Q: How does this starting minibinder sit on its target, a bacterial Fe-containing alcohol dehydrogenase-like C-terminal domain-containing protein?

Target: MFSIPHGVICACLLPHVMEVNVKALQRIGTLEFLSRYDEVARLLTGKPDAGATHGIDWIHDLCNALDVAPLFEFGITEAHFPEMIAGAKRASSMKGNPVELTDEELMEILRKAV

Starting design: SEWRRWLEADEGDPIYFSLQRGLLVLFALAADDDDDDDDDDDADERVLDAAARILRAYRNFRRAGLVTPSLAEEFDEVAARRPPLTRRALARQ

The two are predicted to dock like this:
């Protein structure tokens, strides 16, 4: 599972990870981290009234402009998802993500990127 | 590949850092996609516009004090790979 270019996978996942993180933070009510995603959106767009969804849309538009390929073009299918989720869960015990995502949330990211 | 390592991003604020790492990756993809620098076409314009948007966002993070020295060095390294793209993207600022 390690033959896929690192940069391409990161770019493909970025908008979906951000979207699912924001949704998860809204579910648990963590206002501090939600306000940081709003700040990120303002920095990305340059618009002082932007919210997190505007930042997510900005990232999507950027990926589209650069023709970032979906996961299936690199040979990744749903058969690979259990191993990828197991690896992500080990990583999520570290300081890599602002919220601990459920299996369903991790699956959502992968399905949106495939 | 290395998506687990990307999720394990280092000690900084994970929201600011992961977004800036993502922008760096996207800027590197834009730089690689623009190998030849001749002739106008729609693909070159889209890539140039994307690079300009990334550099503008990066400048906003930098002005807010959110860019670490190591991340700034990585951006400089990618920018150095394609000086004509970087120069043209900055001109769009």
């Amino acid at each position: 599972m390690f033959s896929i270019p690192h940069g391409v996978i990161c770019a493909c996942l970025l908008p979906h990870v951000m979207e699912v993180n924001v949704k998860a933070l809204q579910r648990i009510g963590t206002l501090e981290f939600l306000s940081r995603y709003d700040e990120v959106a303002r920095l990305l767009t340059g618009k002082p009234d932007a919210g997190a969804t505007h930042g997510i849309d900005w990232i999507h538009d950027l990926c589209n402009a650069l023709d970032v390929a979906p996961l299936f073009e690199f040979g990744i299918t749903e058969a690979h998802f259990p191993e990828m989720i197991a690896g992500a869960k080990r990583a999520s015990s570290m300081k890599g993500n602002p919220v601990e995502l459920t299996d369903e949330e991790l699956m959502e990211i992968l399905r949106k990127a495939v | 590949s290395e998506w687990r390592r990307w999720l394990e991003a280092d000690e900084g604020d994970p929201i600011y850092f992961s977004l800036q790492r993502g922008l760096l990756v996207l800027f590197a993809l834009a730089a690689d996609d623009d190998d030849d620098d001749d002739d106008d076409d729609d693909a070159d314009e889209r890539v140039l516009d994307a690079a300009a948007r990334i550099l503008r966002a990066y400048r906003n993070f930098r002005r807010a004090g959110l860019v670490t020295p190591s991340l700034a060095e990585e951006f400089d390294e990618v920018a150095a790979r394609r000086p004509p793209l970087t120069r043209r993207a900055l001109a769009r600022q």

A: Binder helices 2 and 3 cover a hydrophobic surface including target Val40, Leu43, Leu44, Trp58, Leu62 and Leu66, with salt bridges to target Arg36 and Asp67. Helix 1 also makes contact. All structures and outcomes here are computed predictions, not measurements.

Q: The first trial puts leucine in place of binder Arg46 and arginine in place of binder Leu66. What happens?

A: In helix 3, Arg46 bonds to target Asp67 and the Ala65 backbone; loop residue Leu66 grazes target Glu39 and Leu43. Predicted affinity decreases. The pose shifts and Arg46's bonds vanish, probably uncompensated because Arg66, though pairing with target Glu39, approaches positive target Arg36.

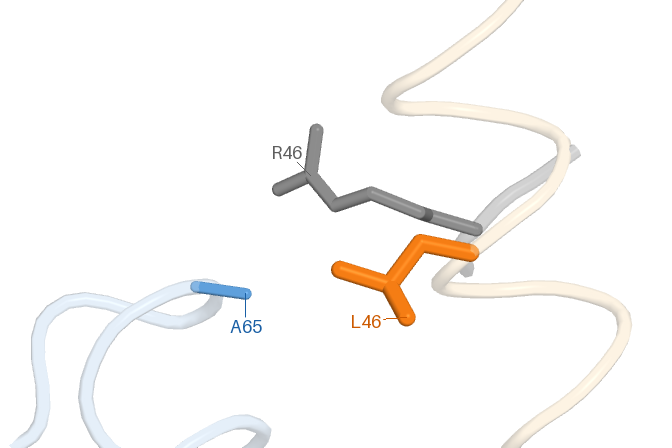
Leucine (orange) in place of binder Arg46 (gray), with target Ala65 (blue). These views use one predicted model apiece and draw its polar contacts as dashes; some don't hold up in repeat predictions, and the text doesn't count them.

Q: And lysine in place of Glu2, with methionine in place of Arg46?

A: Glu2, in helix 1, meets target His6; Arg46 has its polar bonds. Predicted binding is essentially unchanged. Lys2 skims His6, while Met46 packs against target Ala65, perhaps offsetting the lost bonds.

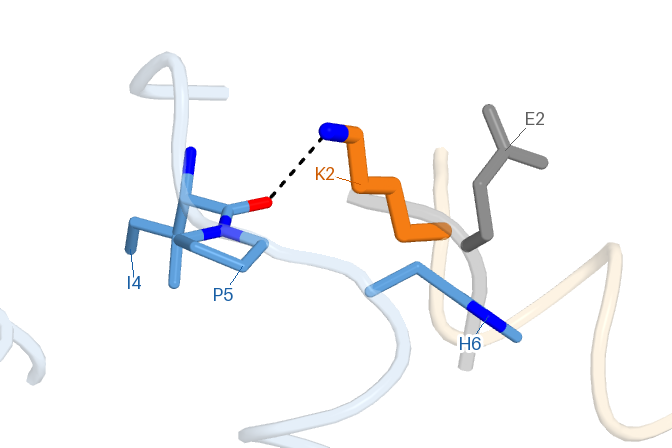
Lysine in place of Glu2, with target His6.

Q: Alanine in place of Ile15 and serine in place of Gly22, in helix 2?

A: Ile15 nestles among target Phe33, Arg36, Tyr37 and Pro98; Gly22 grazes target Leu14. The variant scores about level. The pose shifts and Ile15's packing disappears, but Ser22 settles against Leu14, possibly compensating.

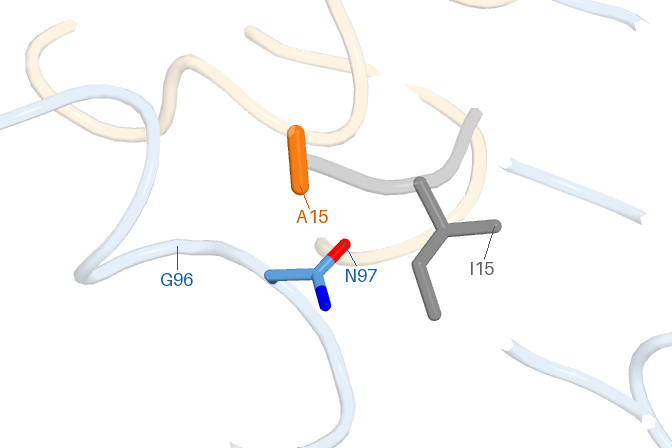
Alanine in place of Ile15, with target Gly96 and Asn97.

Q: What about methionine in place of Leu7 and phenylalanine in place of Ala57?

A: Leu7 shares a backbone hydrogen bond with target Gly96; Ala57, in helix 3, meets target Leu44 and Trp58. The pair is predicted to destabilize the complex. Met7 disengages, and binder Leu23 loses Leu44 and Trp58, suggesting crowding by Phe57.

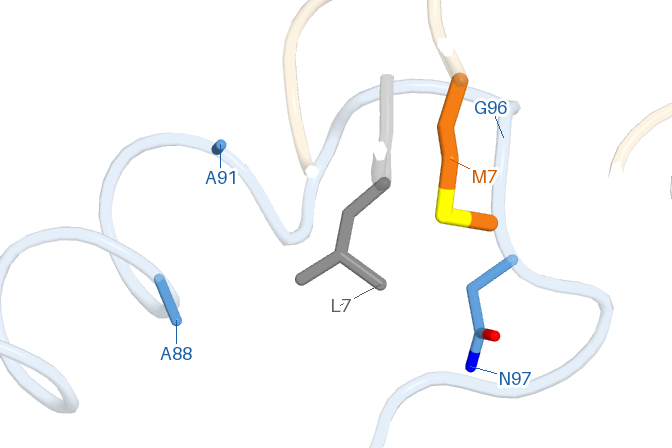
Methionine in place of Leu7, with target Gly96 and Asn97.

Q: Phenylalanine in place of Leu23 and tyrosine in place of Phe61?

A: Leu23 touches target Leu44 and Trp58; Phe61 covers target Leu43 and Leu44. This scores below the working design. Phe23 keeps only Leu44 and Tyr61 only Leu43, so extra bulk or a hydroxyl may fit this greasy patch poorly.

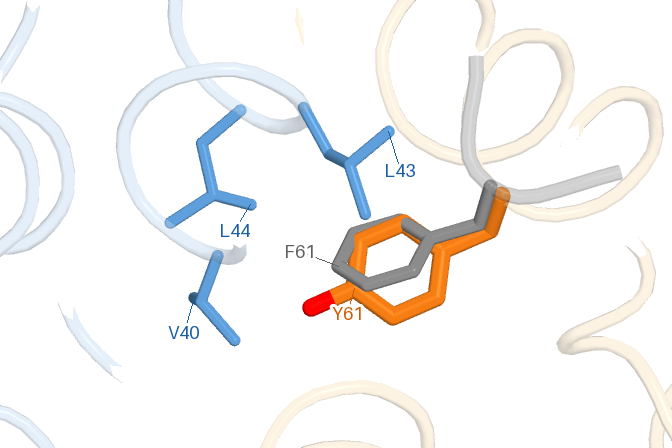
Tyrosine in place of Phe61, with target Val40, Leu43 and Leu44.

Q: Threonine in place of Val25 and lysine in place of Ala57?

A: Val25 rests on target Gly7, Ala57 on target Leu44 and Trp58. Predicted affinity decreases sharply, and no reliable pose emerges. Polar groups may be costly at these nonpolar contacts.

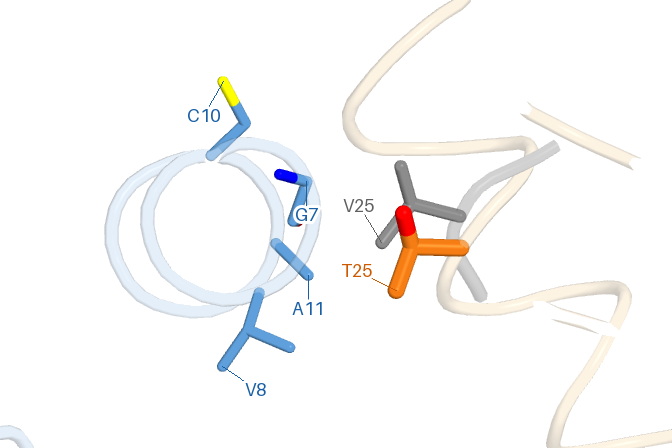
Threonine in place of Val25, with target Gly7 and Ala11.

Q: How about arginine in place of Glu2 and lysine in place of binder Leu66?

A: Glu2 contacts target His6; Leu66 brushes target Glu39 and Leu43. The trial is predicted to impair binding severely. Neither new residue grips, and the shifted pose breaks binder Arg46's bonds, which may contribute.

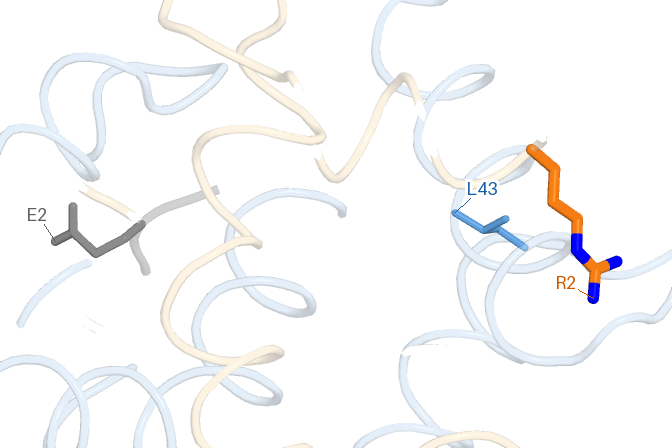
Arginine in place of Glu2, with target Leu43.

Q: Valine in place of Trp3 and phenylalanine in place of Asn60?

A: Trp3 lies against target Leu13 and Ala88; Asn60 hydrogen-bonds to target Leu43's backbone. Predicted affinity decreases. In a different pose, Val3 is detached and Phe60 meets target Glu39 and Leu43. Losing either the large ring or the hydrogen bond could matter.

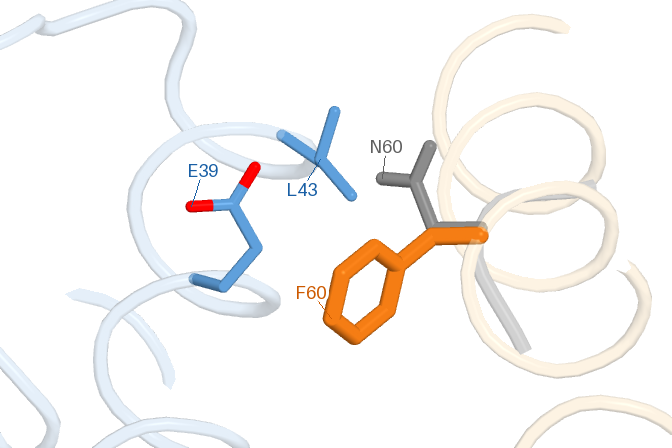
Phenylalanine in place of Asn60, with target Glu39 and Leu43.

Q: Alanine in place of Pro14 and isoleucine in place of Val25?

A: In helix 2, Pro14 skims target Lys95 and Gly96, and Val25 touches target Gly7. These replacements are predicted to stabilize the complex and enter the working design. Ala14 still skims Gly96 and Ile25 keeps Gly7, so contacts don't explain the gain.

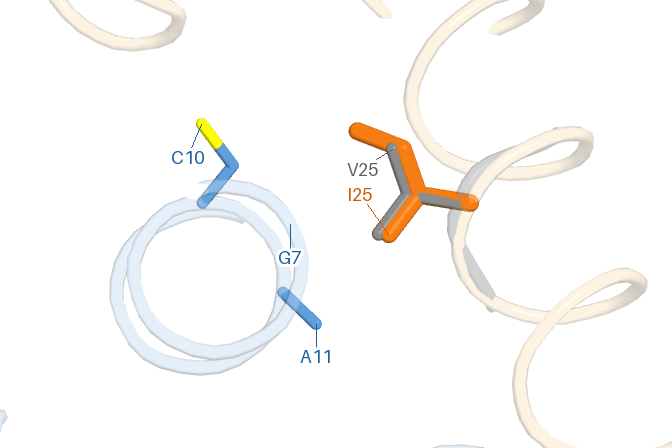
Isoleucine in place of Val25, with target Gly7, Cys10 and Ala11.

Q: Leucine in place of Glu8 and proline in place of Phe61?

A: Glu8 now lacks a steady partner; Phe61 covers target Val40, Leu43 and Leu44. The variant scores far below the working design, without a dependable pose. Proline removes the ring and probably disrupts helix 3.

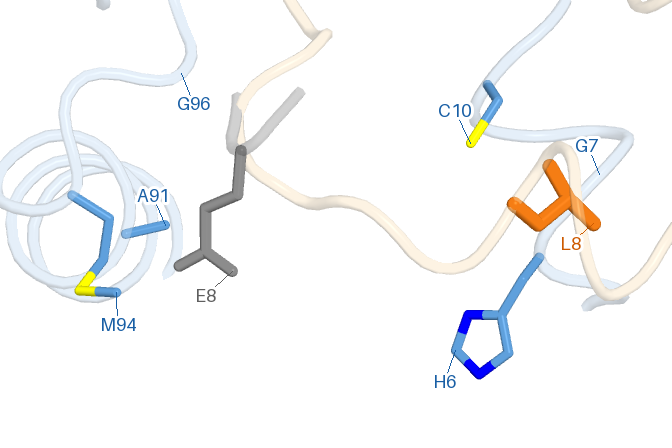
Leucine in place of Glu8, overlaid on the earlier pose, with target His6 and Met94.

Q: What of tyrosine in place of Leu7 and phenylalanine in place of Leu29?

A: Leu7 lightly touches the region around target Lys95; Leu29 brushes target Val8, Ala11 and Val68. Predicted affinity holds steady. Phe29 packs against Val8 and Val68 while Tyr7 disengages, perhaps an even trade.

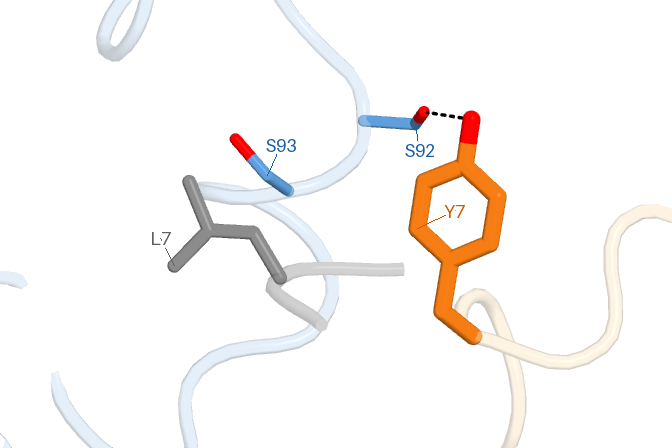
Tyrosine in place of Leu7, with target Ser92 and Ser93.

Q: Glutamate in place of Ile15 and leucine in place of Tyr16?

A: Ile15 occupies the patch around target Phe33; Tyr16 lies on target Arg36 and Val40 and hydrogen-bonds to Glu39. This is predicted to impair binding. The pose shifts, and Glu15's hydrogen bond to target Tyr37 apparently cannot make up for lost packing and a detached Leu16.

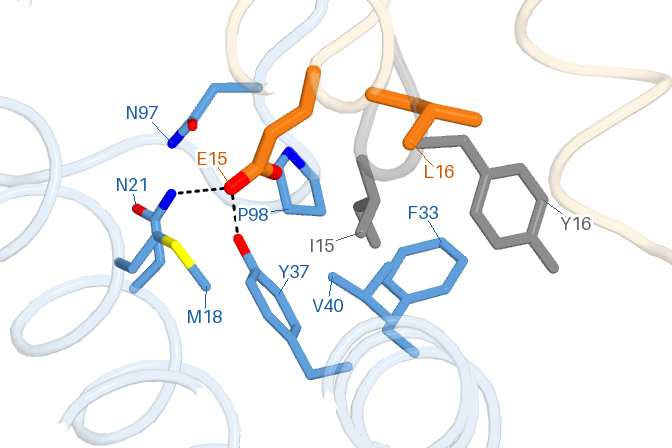
Glutamate and leucine in place of Ile15 and Tyr16, with target Phe33, Tyr37 and Val40.

Q: Methionine in place of Trp3 and tyrosine in place of Asn60?

A: Trp3 touches target Leu13; Asn60 bonds to target Leu43. Predicted affinity decreases greatly. The binder docks differently, with Met3 on target Ile76, His80 and Met84, and Tyr60 on target Glu39 and Leu43. Either original residue may help set the pose.

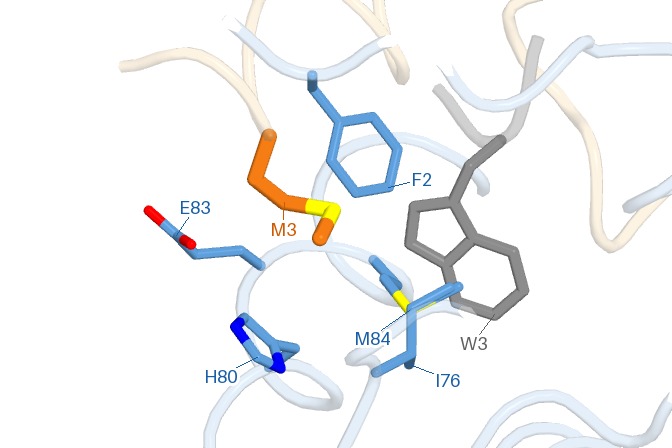
Methionine in place of Trp3, with target Ile76, His80 and Met84.

Q: Glutamine in place of Ser18 and isoleucine in place of Leu19?

A: In helix 2, Ser18 grazes target Leu14 and Leu19 meets target Val40. The pair is predicted to improve binding and is kept. Gln18 hydrogen-bonds to target Asn97, and Ile19 spans target Met18, Val40 and Leu44. Longer polar reach and broader packing may both help.

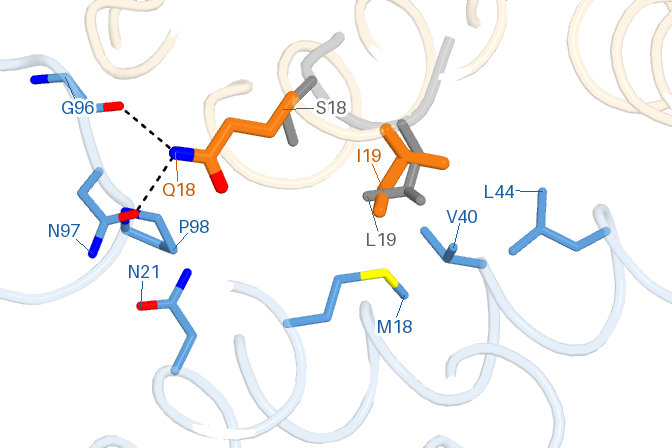
Glutamine and isoleucine in place of Ser18 and Leu19, with target Met18, Val40 and Asn97.

Q: And isoleucine in place of Gly12, with alanine in place of Leu48?

A: Gly12's backbone bonds to target Arg36; Leu48 has no lasting target contact. This scores below the working design. Ile12 packs against target Glu32, Phe33 and Arg36, but that bond and some helix 1 contacts disappear. Ala48, still unengaged, might weaken the binder's fold.

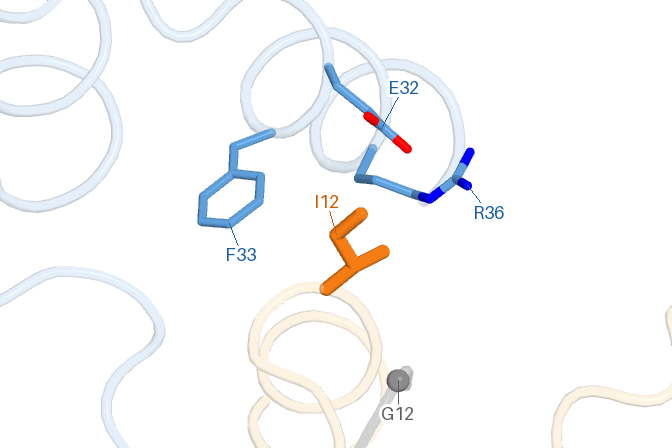
Isoleucine in place of Gly12, with target Glu32, Phe33 and Arg36.

Q: Serine in place of Ala9 and valine in place of Ile19?

A: Loop residue Ala9 brushes target Lys95 and Gly96; Ile19 spans target Met18, Val40 and Leu44. Predicted binding stays about the same. Ser9 disengages, but valine retains isoleucine's partners, suggesting a smaller branched side chain suffices.

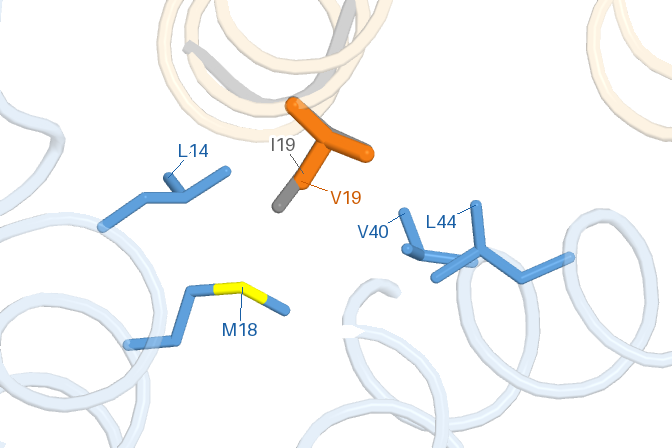
Valine in place of Ile19, with target Met18, Val40 and Leu44.

Q: Glutamine in place of Glu11 and leucine in place of Asp33?

A: At opposite ends of helix 2, Glu11 skims target Lys95 and Asp33 has no steady partner. Predicted affinity increases, and both replacements carry forward. Gln11 meets target Phe33 and Leu33 meets target Leu66, although binder Glu2 and Trp3 lose their packing. Uncharged side chains probably suit these hydrophobic partners.

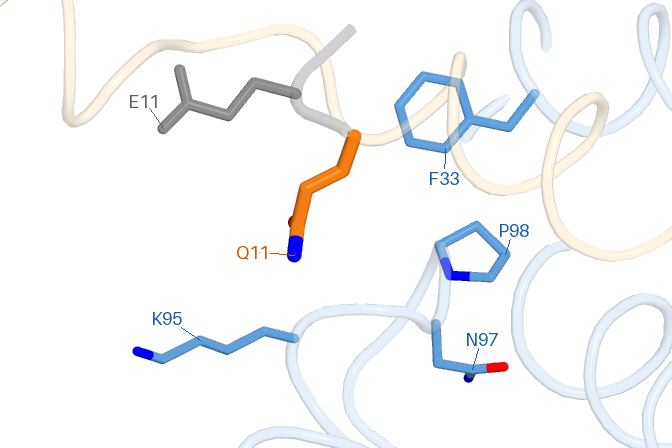
Glutamine in place of Glu11, with target Phe33 and Lys95.

Q: Glutamate in place of Asp10 and tyrosine in place of Phe61?

A: Loop residue Asp10 is unengaged; Phe61 covers target Val40, Leu43 and Leu44. The trial is predicted to destabilize the complex. Glu10 gains nothing and Tyr61 again keeps only Leu43, suggesting its hydroxyl is unwelcome.

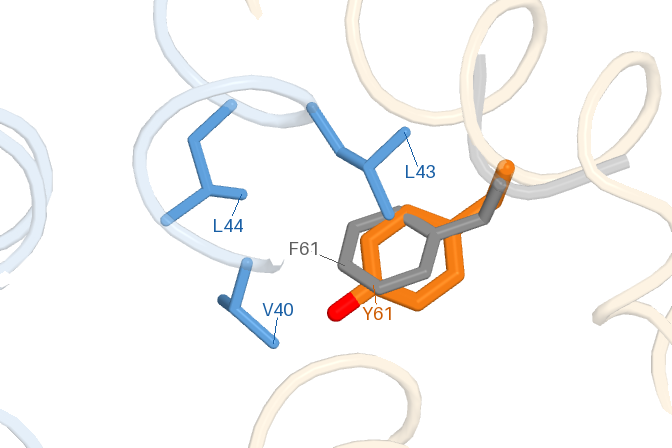
Tyrosine in place of Phe61, with target Val40, Leu43 and Leu44.

Q: Isoleucine in place of Ala50 and alanine in place of Ile54?

A: In helix 3, Ala50 touches target Leu66 and Ile54 target Leu62. Predicted affinity decreases. Ile50 adds target Leu62 and Ala65, but Ala54 hardly reaches the surface, and binder Leu26 and Leu33 lose contacts. Relocating the bulk may disturb helix 2.

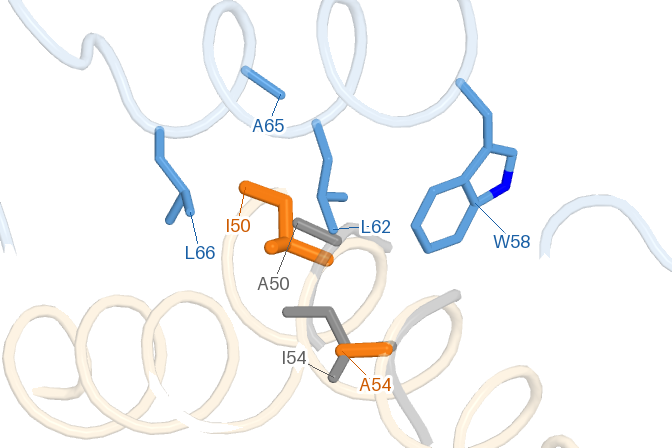
Isoleucine and alanine in place of Ala50 and Ile54, with target Trp58, Leu62 and Leu66.

Q: Which design is best overall?

A: The one carrying Gln11, Ala14, Gln18, Ile19, Ile25 and Leu33. It scores far above the start, with a confidently predicted interface.

Final design: SEWRRWLEADQGDAIYFQIQRGLLILFALAADLDDDDDDDDDADERVLDAAARILRAYRNFRRAGLVTPSLAEEFDEVAARRPPLTRRALARQ

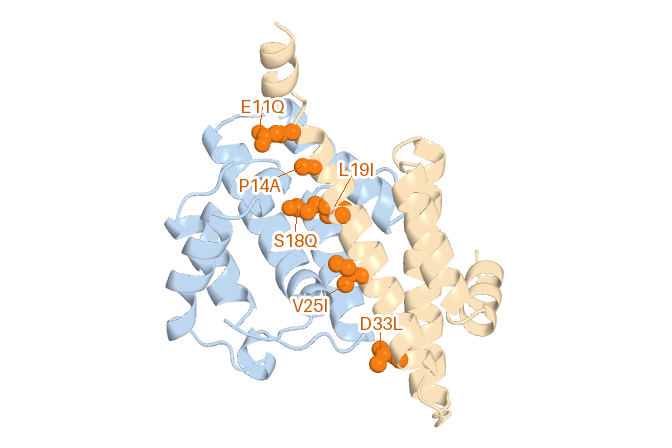
The final complex, with the target pale blue, the binder pale orange and replaced side chains as orange spheres.

Q: What does this target want from a binder?

A: The predictions favor a hydrophobic face on helices 2 and 3. On the binder, that means isoleucine or valine at 19, Leu23 and Phe61 around target Val40 and Leu44, and Leu26, Leu33 and Ile54 around target Leu62 and Leu66, with small alanines at 50 and 57.

Around that face, they favor Gln11 against target Phe33 and polar bonds from binder to target: Tyr16 to Glu39, Gln18 to Asn97, Asn60 to Leu43, and Gly12 and Asp13 to Arg36.

They disfavor designs with tyrosine or proline at binder position 61, bulk or charge at 57, or an aromatic at 60 combined with loss of Trp3. Because replacements come in pairs, each individual preference remains an inference.